# Antibody substitutions against a DUF3253 domain-containing protein

The target was a DUF3253 domain-containing protein from Hyphomicrobiales.

Target sequence: MVDADTIRTAIRTVADEGGIGKSLCPSEVARALAGKDEKAWRLLMKPIRAVAVRMAEEGEIRLTRKGKPVDPRAFKGIYRITLGPDQC

Starting antibody Fv, numbered sequentially along each chain: VH: EVKLQESGGGLVQPGGSLKLSCATSGFTFSEYSMYWVRQTPEKRLEWVAYIYPSGSNTYYPDTVKGRFTISRDNAKNTLYLQMSRLKSEDTAMYYCARGEGGTSFYYWGQGTTVTVSS VL: DIVLTQSPSSLSASLGDTITITCHASQNVYVFLSWYQQKPGNIPKLLIYKATTLQTGVPSRFSGSGSGTGFTLTISSLQPEDIATYYCQQHFFFRYTFGGGTKLEIK

The two are predicted to dock like this:
């Protein structure tokens, strides 16, 4: 099974190649890690969410639903991942 | 059309310093991460620096960390590489590069040559 | 460090041939592997990214396969313009590393 550090690296790699303002679906990360087999990559969706929530709490990424930022600890359902604009 | 043009290469003594520039046009520079990659005389390709669109984060391989600094001026659409404490092993053609959709090095400049020799 | 080992280091083939070039990663890099072509005197050109995805404008006779630690670039129906050195490159660990290159000659 893929560990949390590997998932964090994958999220950053895929999001960074998209640039500021672009979002990615968590399934893109899952497929990049586990390949095309749906049974395999779907198993990563919960671990990916857990890592993404932690990254968002630390300010490394942002989570959005329907284009709007969400509270990482208090959302449900479909979400997307973005780097967002630099705040500095 | 995306264009990248490096400059500032030259001959420098070991221990010396040199600052490379990469002039960019044809895209919104501030929206893209940028890279420096070098090709040694032996034709090996080596990544040497990476910078976020805002300039807020930078990354380097251990071989140049602490000696090279990547920076950018988004108002001038220009990328920089400050090289210090140069070694003969730093002799190479230096390219700036930009990624494109799921890639690291899609657009490349023409390169500028750095030679570190006595 | 992730070491990428390309094989062969050089290759001579005839027009119309199909050839394969392999790239072995010392650790799992998943699908984060790209292939570049560098013709003599030119800058590198991206051919394939995410192991299998052909970059826009690249002829379909180029294809990529693999994941994890083993990857293959295949060139079918070799053309004279395919004379080049080919490199693999991983970008998973933010310590982007390249293979040593494979020099292709056409006899």
């Amino acid at each position: 099974m893929v560990d949390a550090d590997t998932i964090r690296t994958a999220i950053r790699t895929v999001a960074d190649e998209g640039g500021i303002g672009k979002s990615l679906c968590p399934s893109e990360v899952a497929r990049a890690l586990a390949g095309k087999d749906e049974k395999a990559w779907r198993l990563l969706m919960k671990p990916i969410r857990a890592v993404a929530v932690r990254m968002a709490e630390e300010g490394e990424i942002r989570l959005t639903r329907k284009g709007k930022p969400v509270d990482p600890r208090a959302f449900k359902g479909i979400y997307r991942i973005t780097l967002g604009p630099d705040q500095c | 059309e995306v264009k990248l043009q490096e400059s500032g290469g030259g001959l420098v003594q070991p221990g010396g310093s040199l600052k490379l520039s990469c002039a960019t046009s044809g895209f919104t520079f501030s929206e893209y991460s940028m890279y420096w990659v070098r090709q040694t005389p032996e034709k090996r390709l080596e990544w040497v620096a990476y910078i976020y669109p805002s300039g807020s984060n930078t990354y380097y391989p251990d071989t140049v960390k602490g000696r090279f600094t990547i920076s950018r001026d988004n108002a001038k659409n220009t990328l920089y590489l400050q090289m210090s404490r140069l070694k003969s092993e730093d002799t190479a053609m230096y390219y700036c590069a930009r990624g494109e959709g799921g890639t690291s090095f899609y657009y490349w400049g023409q390169g500028t040559t750095v030679t570190v020799s006595s | 460090d992730i070491v990428l080992t390309q094989s062969p280091s050089s290759l001579s083939a005839s027009l119309g041939d199909t050839i394969t070039i392999t790239c072995h990663a010392s650790q799992n890099v998943y699908v984060f592997l790209s292939w570049y072509q560098q013709k003599p005197g030119n800058i590198p050109k991206l051919l394939i990214y995410k192991a299998t995805t052909l970059q826009t404008g690249v002829p379909s006779r180029f294809s990529g396969s693999g994941s994890g630690t083993g990857f293959t670039l295949t060139i079918s129906s070799l053309q004279p313009e395919d004379i080049a050195t080919y490199y693999c490159q991983q970008h998973f660990f933010f310590r982007y590393t390249f293979g040593g290159g494979t020099k292709l000659e056409i006899k």

All structures and binding effects described here were computed rather than measured.

## The light-chain CDR1 contact

The first candidate carried light-chain V31M, and its predicted affinity was higher than that of the starting design. With valine in this CDR1 position, the antibody could not be placed reliably on the target. Met31 made a main-chain hydrogen bond to the backbone of target Ala32 and lay against target Ala32 and Gly35. Such small residues leave the backbone exposed, and a flexible, unbranched methionine may have settled over it more easily than valine. V31M was carried forward.

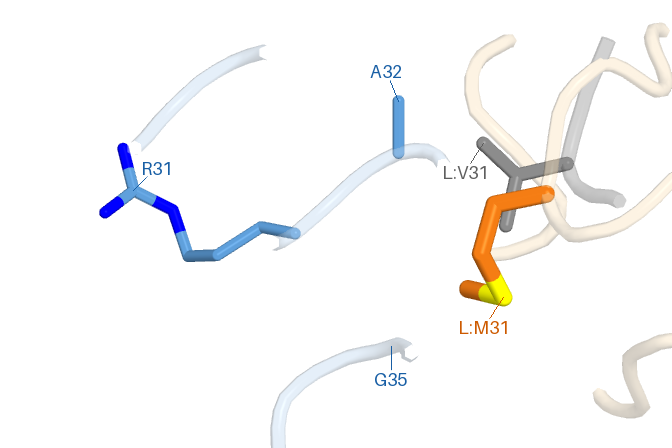
Light-chain V31M, with the old side chain in gray, the new one in orange, and target Arg31, Ala32 and Gly35 in blue. Throughout, dashed lines are the polar contacts of just the one model drawn; only those that persist from model to model count as bonds in the text.

## Around target Glu17 and Arg12

Heavy-chain Y35S, in CDR1, sent computed binding sharply down from the best design so far. Tyr35 had only grazed target Glu17, yet the serine candidate had no dependable binding mode. So faint a contact did not explain the loss, although the ring may have supported the neighbouring loops.

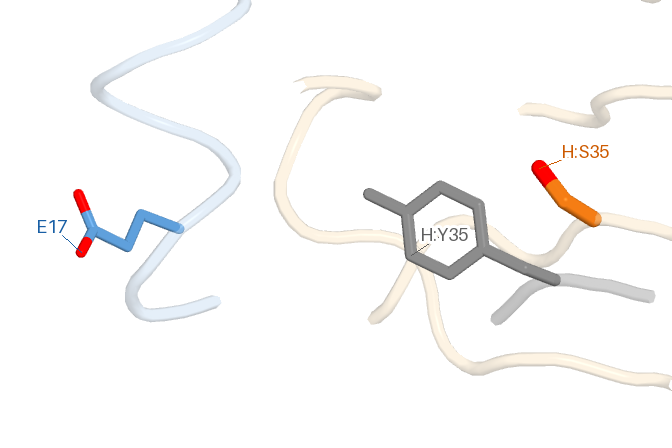
Heavy-chain Y35S beside target Glu17.

With light-chain H91F, in CDR3, predicted affinity was much lower. His91 had rested against target Glu17 and hydrogen-bonded to it, whereas phenylalanine left the complex poorly defined. Phenylalanine keeps a flat ring but offers a carboxylate no donor, which suggested that the polar character of histidine mattered here.

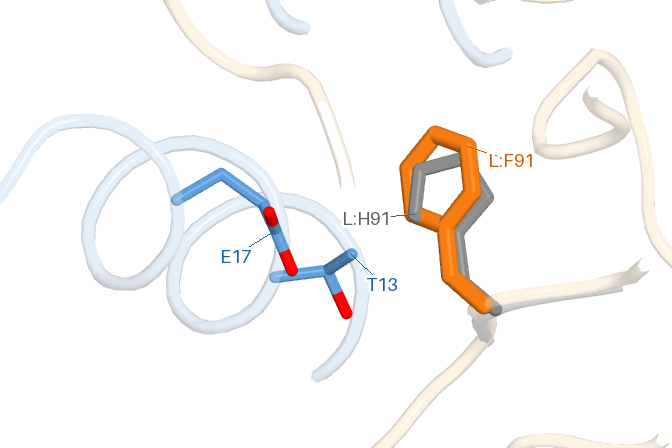
Light-chain H91F with target Thr13 and Glu17.

Heavy-chain T103E, in CDR3, was expected to hurt binding badly. Thr103 had made only marginal contact with target Glu17, and no trustworthy arrangement emerged with glutamate. Neighbouring carboxylates tend to repel, but this substitution also removed threonine's branched shape and hydroxyl, so the loss could not be assigned to charge.

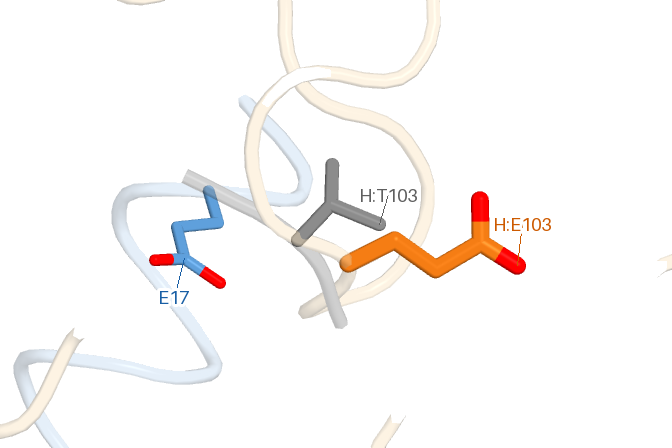
Heavy-chain T103E near target Glu17.

Predicted affinity decreased with heavy-chain Y52F, in CDR2. Tyr52 had lain against target Arg12 and formed a hydrogen bond with it, and with phenylalanine the antibody's placement became uncertain. Because the two residues differ only by a hydroxyl, that polar group probably helped to hold this version of the interface.

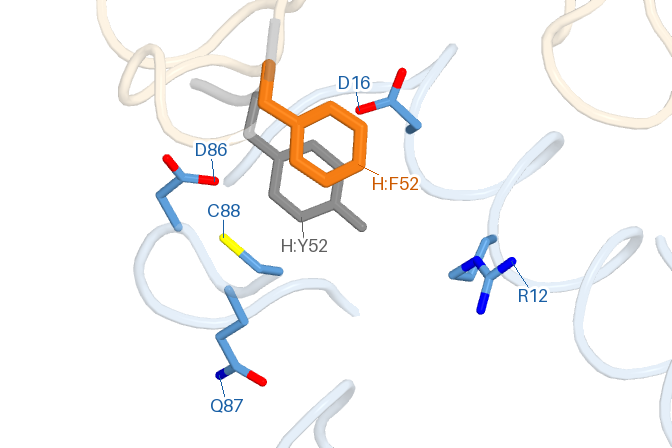
Heavy-chain Y52F with target Arg12, Asp16, Asp86, Gln87 and Cys88.

The next candidate, heavy-chain E100Q in CDR3, had lower predicted affinity. Glutamate and glutamine both just brushed target Glu17, so the contacts gave no explanation. Removing a negative charge near an acidic target residue was evidently no guarantee of improvement. None of these substitutions was kept, and the best design so far still carried only light-chain V31M.

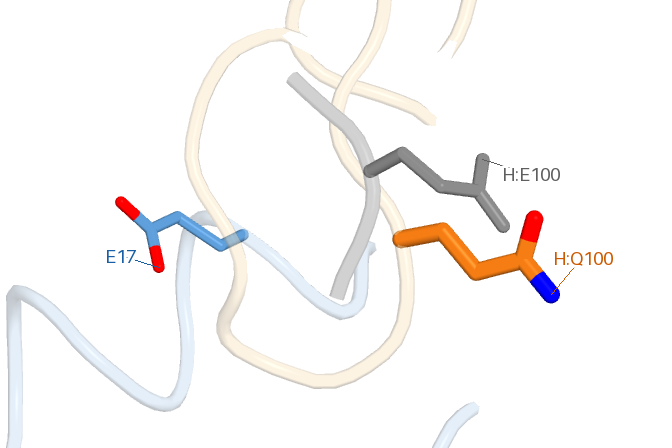
Heavy-chain E100Q next to target Glu17.

## Heavy-chain CDR1 and the CDR3 loops

Heavy-chain Y32F left computed binding essentially unchanged. Either ring at this CDR1 position sat against target Gly19, in the loop following the helix that carries Glu17. The contact seemed to need only the aromatic surface, with little contribution from the hydroxyl. Tyrosine was retained.

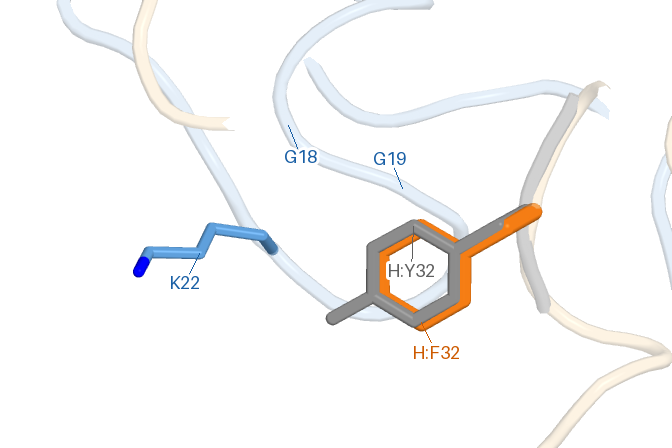
Heavy-chain Y32F with target Gly18, Gly19 and Lys22.

Heavy-chain G102L, in CDR3, brought a large decrease in predicted affinity. Gly102 had been just within reach of target Glu17, and the leucine candidate found no convincing fit. Glycine takes little room and permits backbone angles that other residues resist, so leucine may have crowded the interface or distorted the loop.

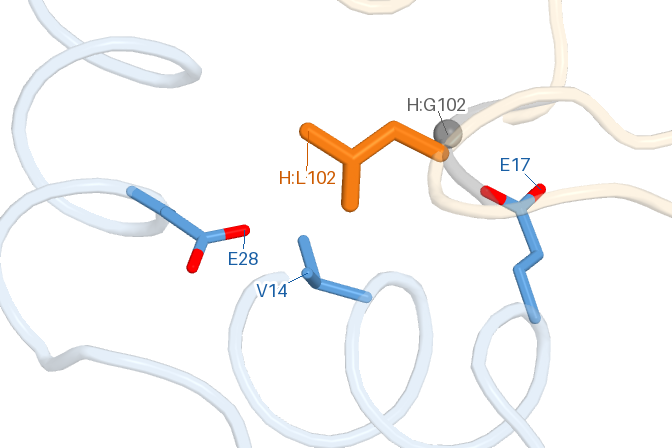
Heavy-chain G102L with target Val14, Glu17 and Glu28.

When light-chain F93Y was tried in CDR3, computed binding went down steeply. Phe93 had leaned on target Thr9 and Arg12 while its backbone hydrogen-bonded to target Thr13. With tyrosine, the complex could no longer be modelled with confidence. The added hydroxyl may have been hard to accommodate as the ring was seated in this particular design.

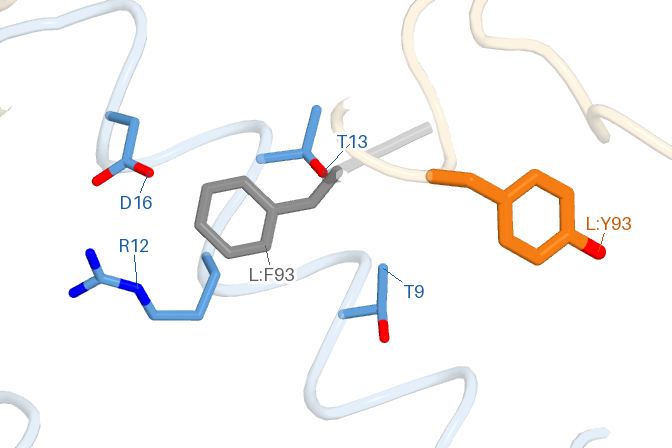
Light-chain F93Y with target Thr9, Arg12, Thr13 and Asp16.

Predicted affinity stayed about level with heavy-chain S30L, in CDR1. Serine and leucine alike scarcely reached target Ile20, so the larger hydrophobic side chain found no new packing. A hydrogen bond appeared elsewhere, between light-chain Thr52 and target Lys36, without a net benefit. The substitution was not carried forward.

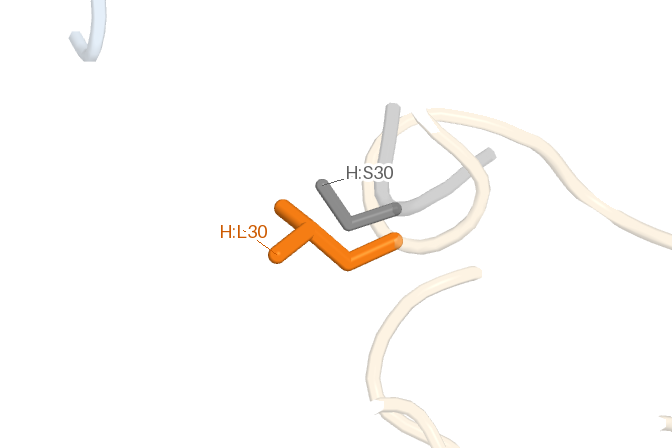
Heavy-chain S30L, with no target residue close enough to be drawn.

Heavy-chain T103A made predicted affinity much lower. In place of threonine's glancing contact with target Glu17, there was no well-defined complex. Alanine adds neither charge nor bulk, so this result pointed to the loss of something threonine itself supplied, perhaps support for the CDR3 conformation.

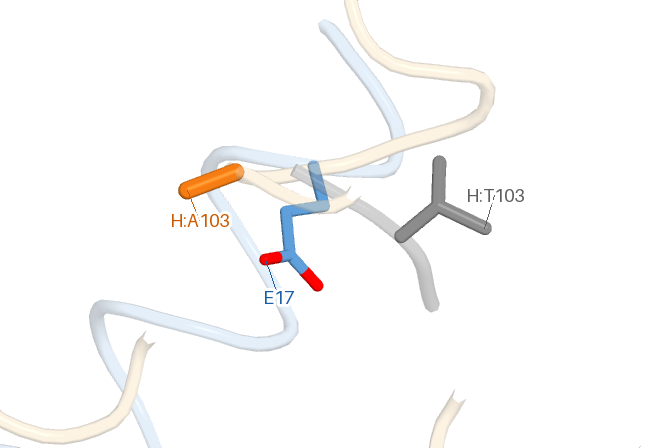
Heavy-chain T103A, laid onto the earlier design's pose, with target Glu17.

## Along the target's helices

Light-chain M31T was expected to hurt binding severely. Met31 had provided the backbone hydrogen bond to target Ala32 and packing against target Ala32 and Gly35, while threonine left the binding mode unresolved. Threonine branches at the beta carbon, just as the original valine did. Both results fitted a preference for a longer, unbranched side chain, though they did not separate length from branching.

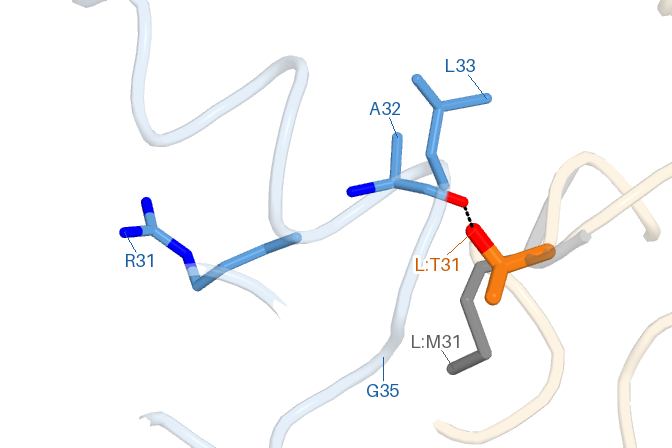
Light-chain M31T with target Arg31, Ala32, Leu33 and Gly35.

Computed binding went far down with light-chain F92P, in CDR3. Phe92 had covered target Thr6 and Thr9, about a turn apart on one helix, and the proline candidate could not be positioned reliably. Proline both removes the aromatic surface and restricts the backbone, and either change could have been responsible.

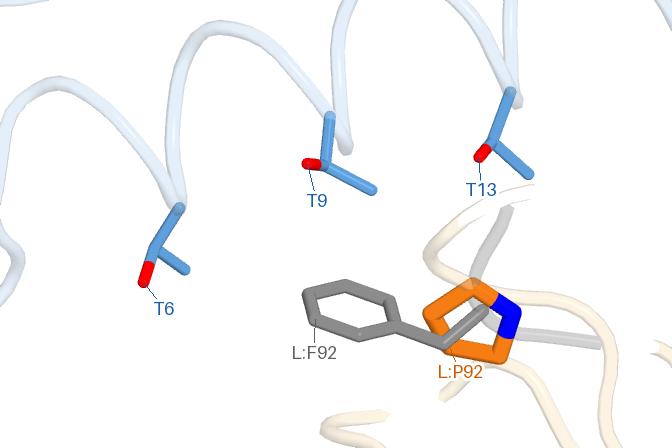
Light-chain F92P with target Thr6, Thr9 and Thr13.

For heavy-chain T103Y, predicted affinity decreased greatly. Tyrosine gave no credible bound arrangement, although threonine had hardly touched target Glu17. Acidic, small and aromatic replacements had now all fared alike. The direct contact could not account for that, and a structural role for Thr103 was the simplest inference. Light-chain V31M remained the only substitution in the best design so far.

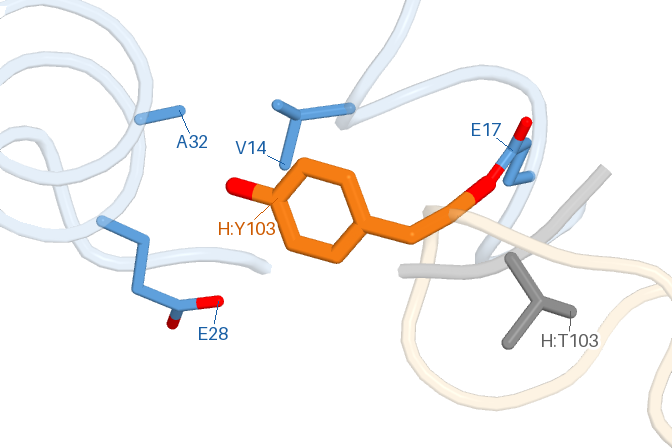
Heavy-chain T103Y with target Val14, Glu17, Glu28 and Ala32.

## The heavy chain and the target's loops

With heavy-chain P53Y, in CDR2, predicted affinity was much higher. Pro53 had rested on target Ile20. Tyr53 kept that contact, extended it to target Leu83 and hydrogen-bonded to the backbone of target Pro85. Tyrosine seemed well suited to bridging these loops, with a ring for the aliphatic side chains and a hydroxyl able to reach exposed backbone.

The surrounding interface shifted too. Heavy-chain Tyr32 gained packing against target Gly18, and the backbones of heavy-chain Glu100 and Gly102 formed hydrogen bonds with target Glu17. Heavy-chain Tyr52 lost its hydrogen bond to target Arg12, so that bond was dispensable in this setting. Some of the gain may therefore have come from a reseating of the antibody. P53Y joined light-chain V31M in the best design so far.

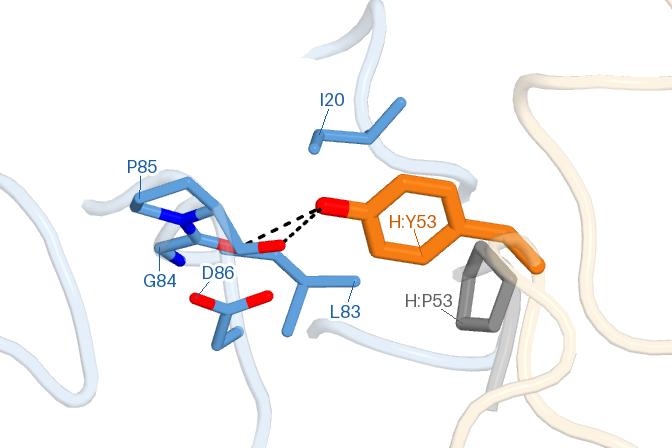
Heavy-chain P53Y with target Ile20, Leu83, Gly84, Pro85 and Asp86.

Heavy-chain G101R, in CDR3, increased predicted affinity. Gly101 had only skimmed target Glu17 and Gly18. Arg101 formed a salt bridge with target Glu28, hydrogen-bonded to the backbones of target Val14 and Ser23, and lay along target Val14 and Leu24. The site appeared to use the whole arginine, matching its aliphatic stem with hydrophobic side chains and its guanidinium with carbonyls and a carboxylate. A hydrogen bond from heavy-chain Ser104 to target Glu17 was lost, but the balance was favorable and G101R was kept.

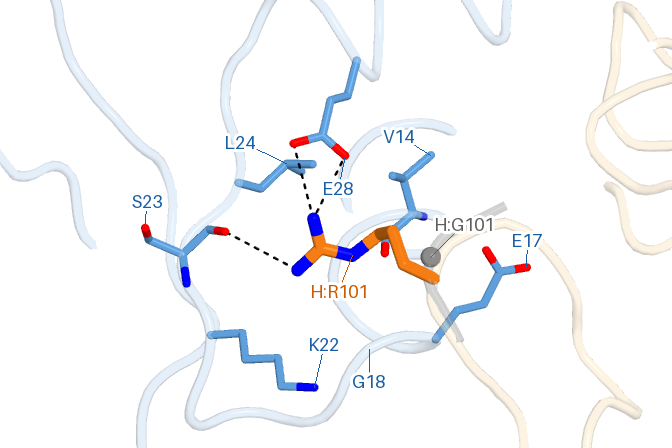
Heavy-chain G101R with target Val14, Ser23, Leu24, Glu28 and nearby residues.

## Light-chain aromatics near target Thr6

Against this new best design so far, light-chain Y30Q in CDR1 lowered predicted affinity. Glutamine touched target Thr6 and Leu33 just as tyrosine had, but light-chain Phe93 lost its contact with target Thr6. Heavy-chain Tyr52 gained a hydrogen bond to the backbone of target Gly84 and packing against target Gln87, and heavy-chain Tyr53 settled against target Pro85. These additions did not compensate, perhaps because a narrow, polar amide covered the Thr6 and Leu33 patch less well than a ring. Tyr30 stayed.

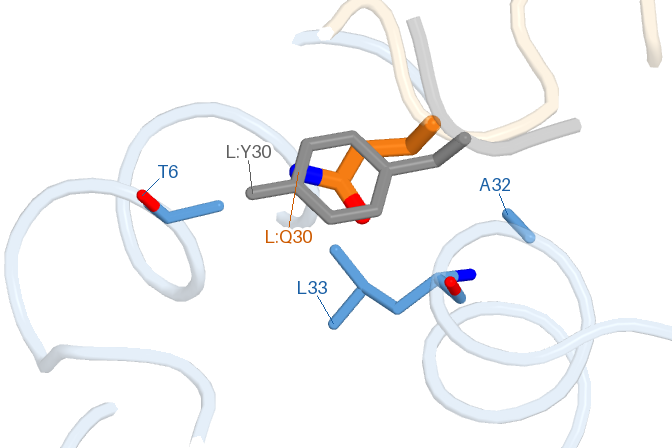
Light-chain Y30Q with target Thr6, Ala32 and Leu33.

Light-chain F93Y was tried again, now with heavy-chain P53Y/G101R present, and computed binding was about the same. Phe93 had lain against target Thr6 and Thr9, whereas Tyr93 only brushed Thr9. The adjacent light-chain Phe92 picked up target Thr9 and Ala10, while heavy-chain Arg101 lost its hydrogen bond and packing with target Val14, and light-chain Phe94 left target Asp16. The added heavy-chain contacts may have let the interface absorb a substitution that had earlier been very costly. It was not kept.

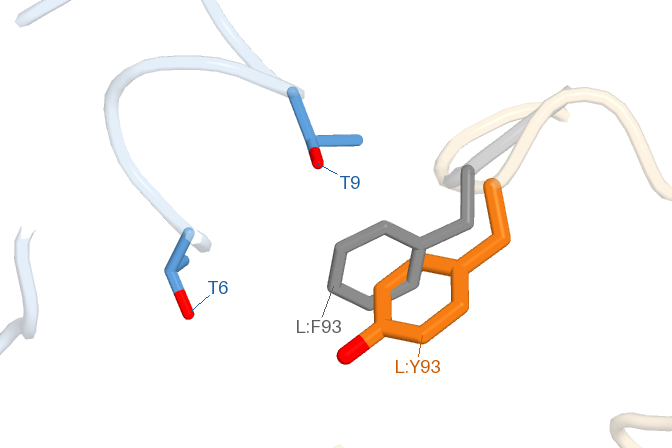
Light-chain F93Y with target Thr6 and Thr9.

## The whole interface

The best design overall combined light-chain V31M with heavy-chain P53Y/G101R. Its predicted affinity was much higher than that of the starting design, and its interface was modelled with confidence.

Final sequence: VH: EVKLQESGGGLVQPGGSLKLSCATSGFTFSEYSMYWVRQTPEKRLEWVAYIYYSGSNTYYPDTVKGRFTISRDNAKNTLYLQMSRLKSEDTAMYYCARGERGTSFYYWGQGTTVTVSS VL: DIVLTQSPSSLSASLGDTITITCHASQNVYMFLSWYQQKPGNIPKLLIYKATTLQTGVPSRFSGSGSGTGFTLTISSLQPEDIATYYCQQHFFFRYTFGGGTKLEIK

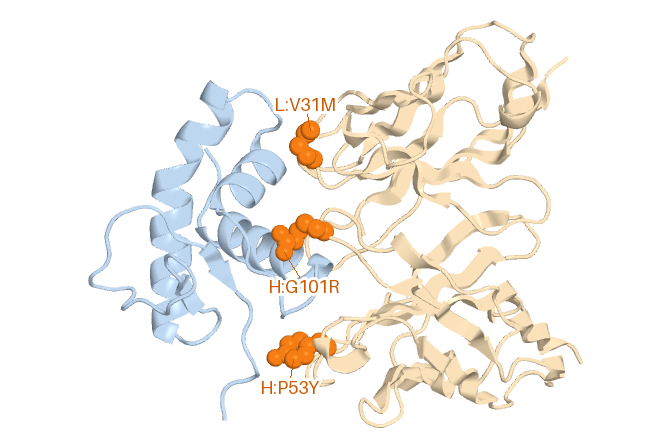
The whole final complex, with the target in pale blue, the binder in pale orange and the side chains that differ from the start as orange spheres.

The predictions favored a long, unbranched side chain at light-chain position 31, where methionine covered target Ala32 and Gly35. They also favored tyrosine at heavy-chain position 53, reaching from target Ile20 to the backbone of the C-terminal loop, at Gly84 in the final model. At heavy-chain position 101 they favored arginine, which paired with target Glu28 and nearby backbone.

Around these positions, the target's acidic residues were met by hydrogen-bond donors. Target Glu17 engaged light-chain His91 and the heavy-chain CDR3 backbone, target Asp16 engaged heavy-chain Ser33 and Tyr50, and target Asp86 engaged heavy-chain Ser54 and Ser56. Heavy-chain Glu100 formed a salt bridge with target Lys22, while light-chain Tyr30, Phe32, Phe93 and Phe94 spread aromatic surface over the helices. Several of these residues were never varied, so their importance rested on the modelled contacts alone.

The predictions argued against removing the polar groups of light-chain His91 or heavy-chain Tyr52, neutralizing heavy-chain Glu100, or giving up the rings of light-chain Tyr30 and Phe92. They also favored leaving heavy-chain Tyr35, Gly102 and Thr103 alone, however slight their contacts had looked. Most of these penalties were computed before the heavy-chain substitutions were in place, and light-chain F93Y showed that a predicted cost could depend on the rest of the interface.